# Mutating a minibinder against a Nitrosotalea Roadblock/LAMTOR2 protein

The starting design is a helical minibinder of 92 residues, modelled against a Roadblock/LAMTOR2 domain-containing protein from Nitrosotalea. Its first two helices lie against a helical face of the target and the neighbouring strand and loop residues. All structures and outcomes here come from computation, and no affinity has been measured.

Target sequence: MNLEKICDEIMKSDGEITLVAVSYRADYSFKEREGIKSLQTKEEIEKSLADASLRWVTRRSHRTLGEPLYAMAKYEKAKRITAPLGRYGIILCAVLPNSDAEKIATKIIKLAKKYSDS

Starting binder sequence: SRRERRIRFIERFAESAVDEIQELKAEGDEEEAQDVFRDAARALAEMLRFNDDDDDDEIRELITAAIRELDKAANGEPVMTEEEIEELFEEV

Predicted complex (target, then binder):
């Protein structure tokens, strides 16, 4: 699985995405939008991705509501979207605080299915 | 390198799981702490499932050590400090 390519494709899908981070089987990659000051250091991004991976694992274990499709958290300076990347990975995106996060999450999920079927 | 990224991710993931287990136990949420332990340990084990070109005995040993630390946290036993964990992963 080419994680750098996945980051590139997700970043191109919507101009309001400011960060894409992906993990798959403990490997990871991330991409920040050019020309925007980063809200997080590299170390903070790495920790956020590992934390999101853990939380996703626990969501998948509690299936009373069915399979989790995506998660969203709203912050003062950004919205964060978590979506699955196949069985063993996740996608974590930051988007502008006033973005339509559900619309962007829907795009991310559709893109991720391309790699899950591969 | 890909190896160095995987080691770093495993360390971060394990640290997050230990922290959550310890927080849940401190709040008296024992069943939830055990659920986090089992889920995180399974995820760590699945991180080793890769195809055909890796002989990663050292990564296997690190994942085994990470699962042991989660088990200690789940049992209320002392875990490695952040400094001790960093020293272990520096050798890999």
């Amino acid at each position: 699985m080419n994680l750098e390519k996945i980051c590139d494709e997700i970043m191109k899908s919507d101009g309001e995405i400011t960060l894409v981070a992906v993990s798959y089987r403990a490997d990871y990659s991330f991409k920040e939008r050019e020309g925007i000051k980063s809200l997080q250091t590299k170390e903070e991004i790495e920790k956020s991705l590992a934390d999101a991976s853990l939380r996703w694992v626990t969501r998948r274990s509690h299936r009373t509501l069915g399979e989790p499709l995506y998660a969203m958290a709203k912050y003062e300076k950004a919205k964060r979207i978590t979506a699955p990347l196949g069985r063993y990975g996740i996608i974590l995106c930051a988007v502008l605080p006033n973005s339509d996060a559900e619309k962007i999450a829907t795009k991310i999920i559709k893109l991720a299915k391309k790699y899950s079927d591969s | 390198s890909r190896r160095e990224r995987r080691i770093r991710f495993i360390e971060r993931f394990a640290e997050s799981a230990v922290d959550e287990i310890q927080e849940l136990k401190a709040e008296g949420d024992e069943e939830e702490a055990q659920d986090v332990f089992r889920d995180a340990a399974r995820a760590l084990a699945e991180m080793l499932r890769f195809n055909d070109d890796d002989d990663d005995d050292e990564i296997r040993e690190l994942i085994t050590a990470a699962i042991r630390e989660l088990d200690k946290a789940a049992n209320g036993e002392p875990v490695m400090t952040e400094e001790e964990i960093e020293e272990l992963f520096e050798e890999v």

On binder helix 1, R2, R5 and R6 meet the target segment from R25 to Y28, while F9, F13 and A17 lie along a surface that includes target L49, A50, S53 and L54. Binder helix 2 reaches target R25, V57, S61 and Y88.

Each trial mutates the baseline, the best design so far, which is initially the starting design. Residues belong to the binder unless labelled as the target's.

## 1. R5F/R12A

Both arginines are in helix 1. R5 forms a salt bridge with target D27, packs on target Y28 and hydrogen-bonds to its backbone, while R12 rests against target K47. With R5F/R12A, the binder likely ranks far below the baseline. No reliable complex emerges. Losing a flexible polar side chain at position 5, or bulk at position 12, could be responsible.

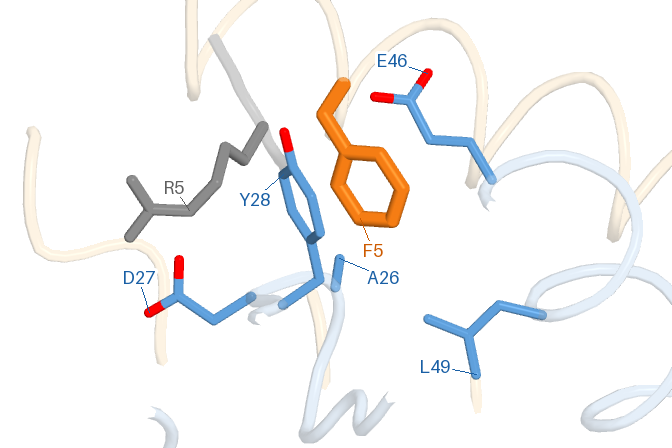
R5F near target D27 and Y28, with the old side chain in gray, the new one in orange and target residues in blue. The close-ups each come from a single predicted structure, whose polar contacts are dashed; only those that persist from model to model count as bonds in the text.

## 2. A17L/A43K

A17 in helix 1 touches target L54, and A43 in helix 2 touches target V57. The sequence containing A17L/A43K is predicted to bind much more loosely, and its placement is uncertain. Alanine allows helices to approach closely, so either larger side chain may crowd the interface. Lysine also brings a charge toward a nonpolar valine.

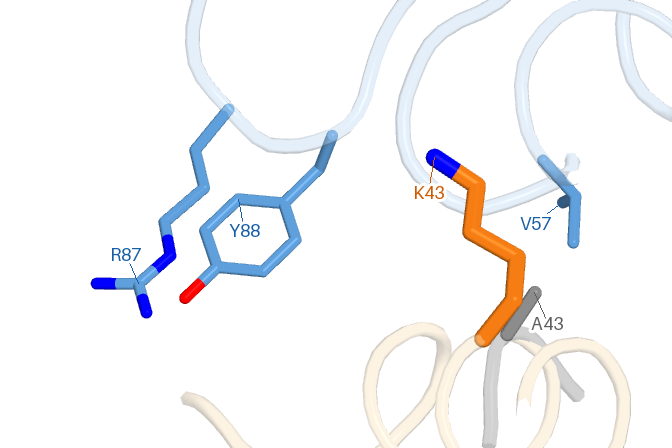
A43K with target V57, R87 and Y88.

## 3. F9S/F13Q

F9 in helix 1 nestles among target S23, A26, Y28, L49 and A50. A turn further along, F13 covers target S53 and L54. F9S/F13Q is predicted to impair binding severely, leaving no dependable binding geometry. Replacing both rings with polar groups probably removes much of the buried hydrophobic surface.

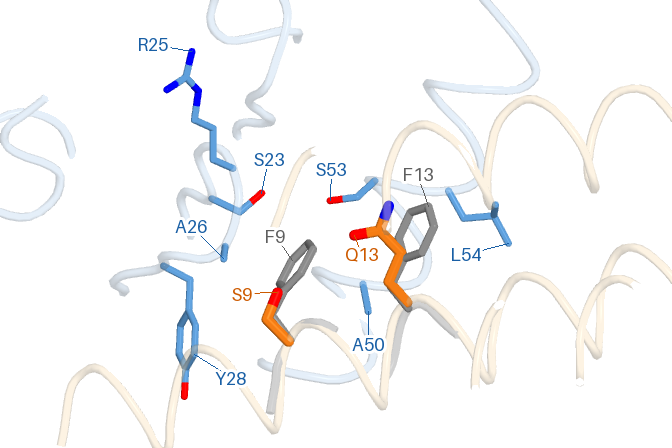
F9S and F13Q with target A26, Y28, A50, S53 and L54.

## 4. R5H/F9V

R5 engages target D27 and Y28, beside the pocket that F9 fills. With R5H/F9V, the binder likely ranks well below the baseline. H5 retains only packing against target Y28, and V9 reaches only target A26. R2 loses target D27, and R6 loses its hydrogen bond to the target R25 backbone. New packing by F13 on target V57 and S16 on target D51 apparently cannot make up for an underfilled pocket and a looser start to the helix.

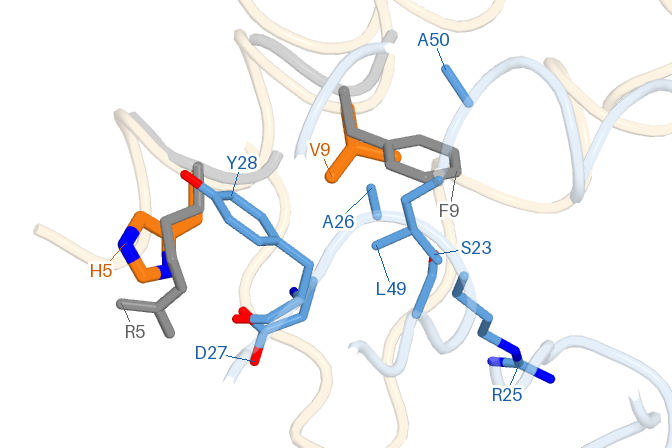
F9V and R5H with target A26, D27, Y28, L49 and A50.

## 5. F9Y/A17L

F9 sits between target Y28 and the target helix, and A17 lies against target L54. The sequence containing F9Y/A17L is expected to bind far more weakly, with no credible docked arrangement. The pocket may have no room for a hydroxyl, but A17L also appears in trial 2 and could explain the loss alone.

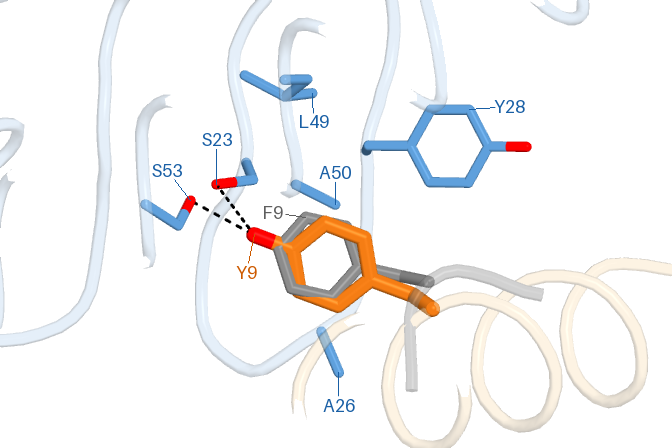
F9Y with target S23, A26, Y28, L49, A50 and S53.

## 6. F9A/F13Y

These phenylalanines together span the surface from target A26 to target L54. F9A/F13Y sharply reduces predicted binding, and the model cannot place the binder with confidence. Alanine would leave the pocket largely empty, while tyrosine adds a polar tip near hydrophobic residues. Their effects cannot be separated.

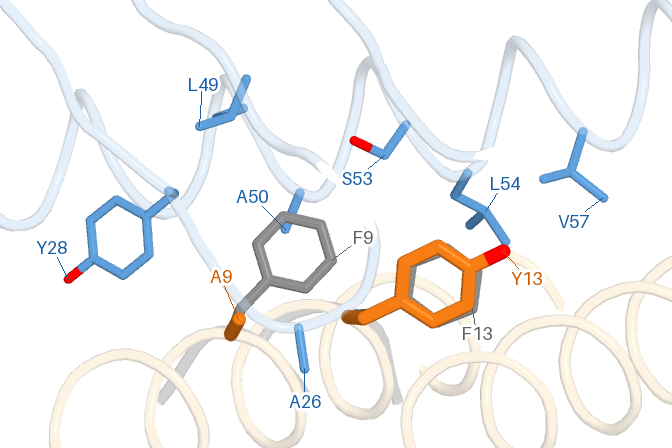
F9A and F13Y with target Y28, L49, A50, L54 and V57.

## 7. F9I/I10Y

F9 and its helix 1 neighbour I10 both contact target A26. With F9I/I10Y, the binder likely falls far behind the baseline. No convincing complex forms. Isoleucine is hydrophobic but lacks the reach and flat face of phenylalanine, and tyrosine may be too bulky at position 10.

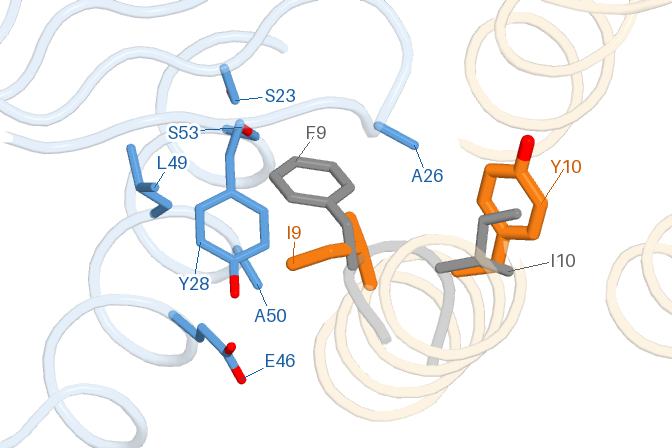
F9I and I10Y with target A26, Y28, L49 and A50.

## 8. I10L/A43K

I10 rests on target A26, and A43 faces target V57. The sequence containing I10L/A43K is predicted to bind much less tightly and has no well-defined position on the target. Since I10L is conservative and A43K recurs from trial 2, lysine is the stronger suspect, although the shape of isoleucine may matter too.

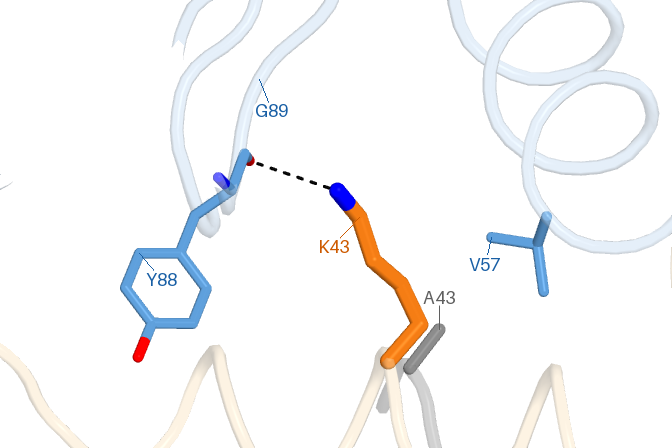
A43K with target V57, Y88 and G89.

## 9. I10H/E20P

I10 packs against target A26, whereas E20, further along helix 1, only grazes target L54. I10H/E20P causes a large drop in predicted binding, with no trustworthy model of the complex. Proline lacks the backbone NH that a helix needs and may distort helix 1. Histidine also makes a nonpolar contact more polar.

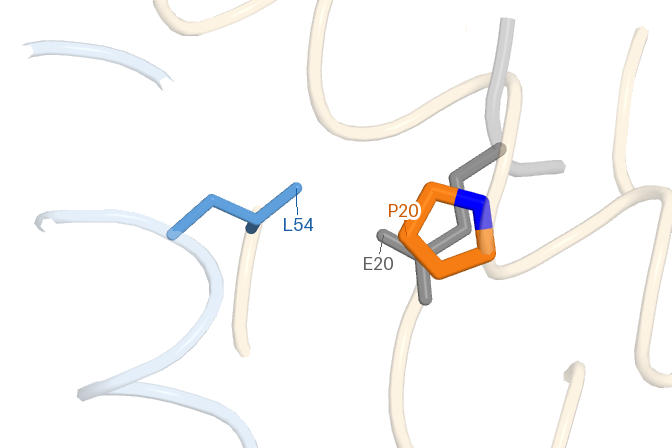
E20P with target L54.

## 10. R12Y/E91Q

R12 lies against target K47, and E91 in helix 4 has no persistent target contact. With R12Y/E91Q, the binder likely ranks above the baseline, and this design becomes the new baseline.

Y12 packs on both target E46 and target K47. A ring can cover their aliphatic stems without setting a positive charge beside lysine, which plausibly explains the gain, though E91Q may contribute. The gain comes even as R5 loses its salt bridge to target D27 and its hydrogen bond to target Y28, and R6 its hydrogen bond to target R25.

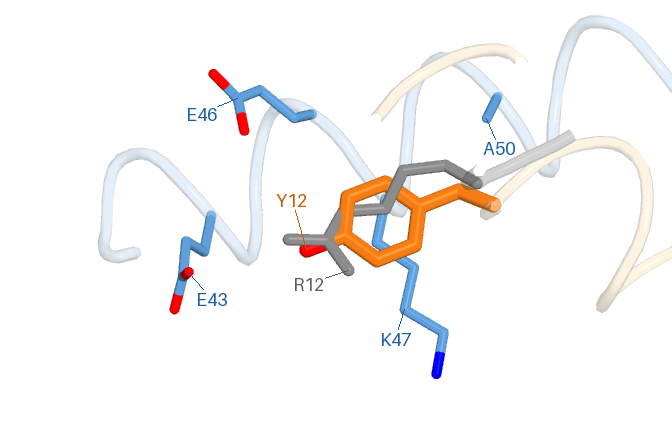
R12Y with target E43, E46, K47 and A50.

## 11. R5K/S16A

R5 now only packs on target Y28, and S16 in helix 1 hydrogen-bonds to target D51. The sequence containing R5K/S16A is predicted to bind about as tightly as the baseline, which is retained. K5 keeps the packing and adds a hydrogen bond to the target Y28 backbone, while A16 merely brushes target D51 and L54. The changes may offset each other, or both may be minor.

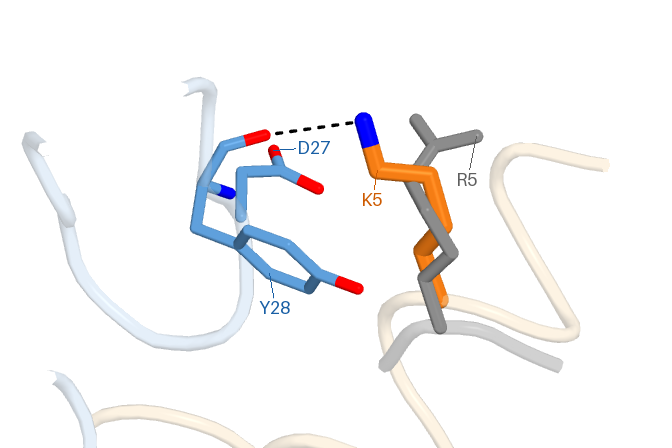
R5K with target D27 and Y28.

## 12. S16A/E82P

S16 offers its hydroxyl to target D51, while E82 in helix 4 makes no lasting target contact. S16A/E82P is predicted to impair binding. A16 loses the hydrogen bond, although R6 regains its bond to the target R25 backbone and F50 packs on that same arginine. Proline may disturb helix 4 and add to any cost of losing serine.

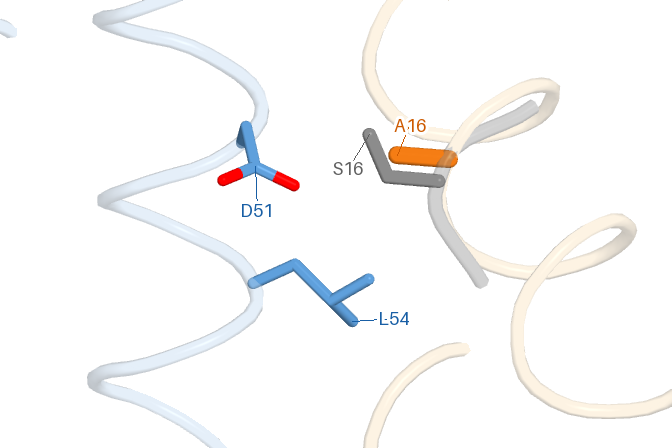
S16A with target D51 and L54.

## 13. R5Q/R49K

R5 leans on target Y28, and R49, in the loop after helix 2, leans on target R25. With R5Q/R49K, the binder likely ranks alongside the baseline, which stays in place. Q5 preserves the packing, suggesting that position 5 does not need a charge. K49 makes only slight contact with target R25, and new packing there by F50 may compensate.

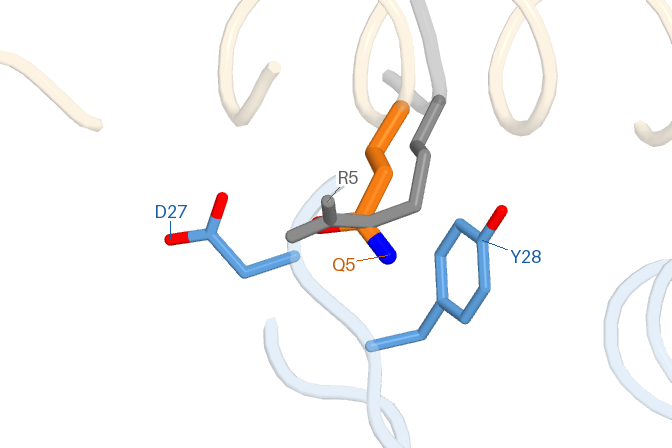
R5Q with target D27 and Y28.

## 14. R6K/F13L

R6 in helix 1 contacts target A26 and D27, and F13 covers target S53 and L54. The sequence containing R6K/F13L is predicted to bind far more loosely.

K6 keeps only target A26, L13 keeps only target L54, and binder E46 loses a backbone hydrogen bond with target R25. Meanwhile R5 recovers its salt bridge to target D27, D39 meets target V57 and F50 meets target R25. Both replacements preserve the general chemistry, so the loss probably reflects reduced reach or poorer fit at one or both sites.

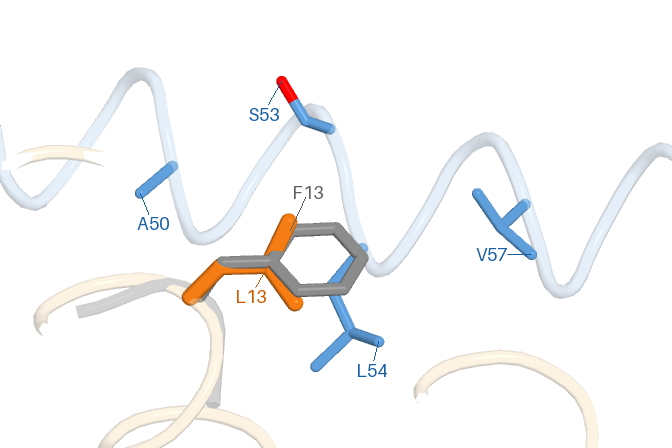
F13L with target A50, S53, L54 and V57.

## 15. R5K/P78I

R5 packs against target Y28, and P78 lies in a loop with no stable target contact. R5K/P78I improves predicted binding and is carried forward into the baseline. K5 again adds a hydrogen bond to the target Y28 backbone, which its flexible chain and terminal amine suit. I78 stays off the interface, so contacts do not explain any part it plays. Neither mutation can be credited alone.

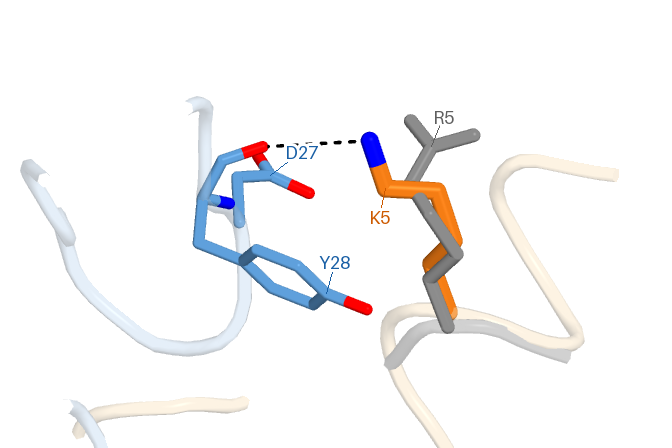
R5K with target D27 and Y28.

## 16. E20R/E46V

E20 skims target L54. Binder E46 in helix 2 packs on target Y88 and makes a backbone hydrogen bond with target R25. With E20R/E46V, the binder likely ranks level with the baseline, so neither mutation is kept. R20 remains peripheral despite the reversed charge. V46 packs on target R25 and Y88, suggesting that nonpolar contact can stand in for the lost hydrogen bond.

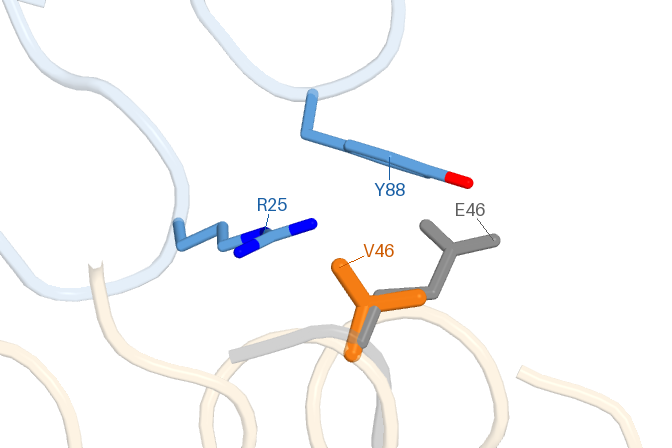
E46V with target R25 and Y88.

## 17. S16A/D35S

S16 hydrogen-bonds to target D51 and packs on target D51 and L54, while D35 in helix 2 has no consistent target contact. The sequence containing S16A/D35S is predicted to bind with essentially unchanged tightness, and the baseline stands. A16 only brushes those residues, and S35 grazes target H62. Together with trial 11, this suggests that the serine hydrogen bond is dispensable and that E82P is the likelier cause of the loss in trial 12.

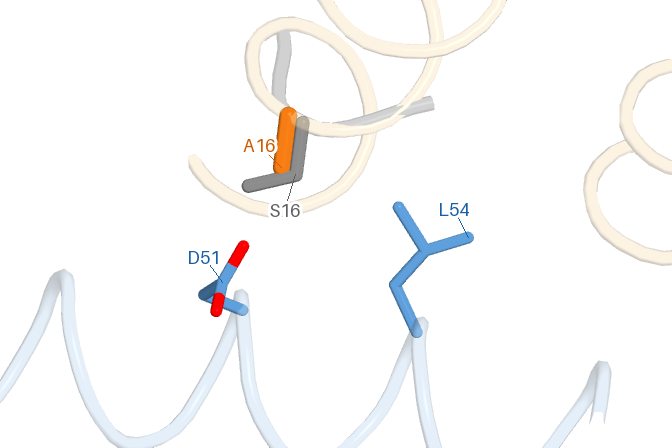
S16A with target D51 and L54.

## The best design

The best design is that of trial 15, carrying R5K/R12Y/P78I/E91Q. It is predicted to bind better than the starting design, and its interface is modelled with confidence.

Final binder sequence: SRREKRIRFIEYFAESAVDEIQELKAEGDEEEAQDVFRDAARALAEMLRFNDDDDDDEIRELITAAIRELDKAANGEIVMTEEEIEELFEQV

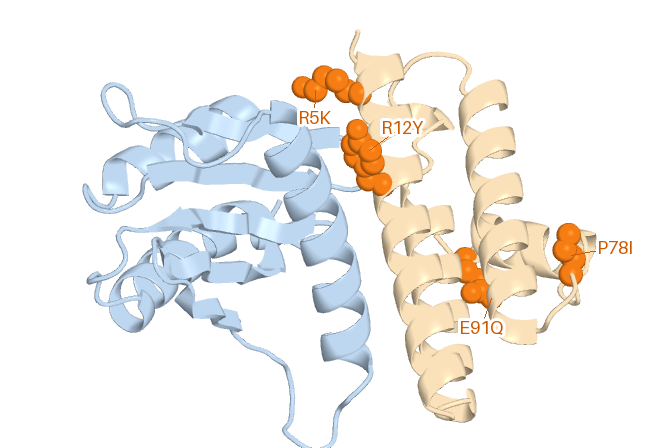
The final complex, with the target in pale blue, the binder in pale orange and the side chains that differ from the start as orange spheres.

## What this target wants from a binder

The predictions favor a hydrophobic stripe on helix 1, with F9 in the pocket bounded by target A26, Y28, L49 and A50, F13 across target S53, L54 and V57, and I10 on target A26. They also favor small alanines at positions 17 and 43, facing target L54 and V57. Every design altering one of these positions has much weaker predicted binding, although mutations always come in pairs, so individual requirements remain inferences.

At the rim, the models favor tyrosine at position 12 against target E46 and K47, a flexible polar residue such as lysine at position 5 beside target Y28, and arginine at position 6 near target D27. Binder positions 16, 35, 46 and 49 appear more tolerant, as does position 20 apart from proline. The predictions argue against shrinking the phenylalanines or making them polar, enlarging the interface alanines, and placing proline within a helix.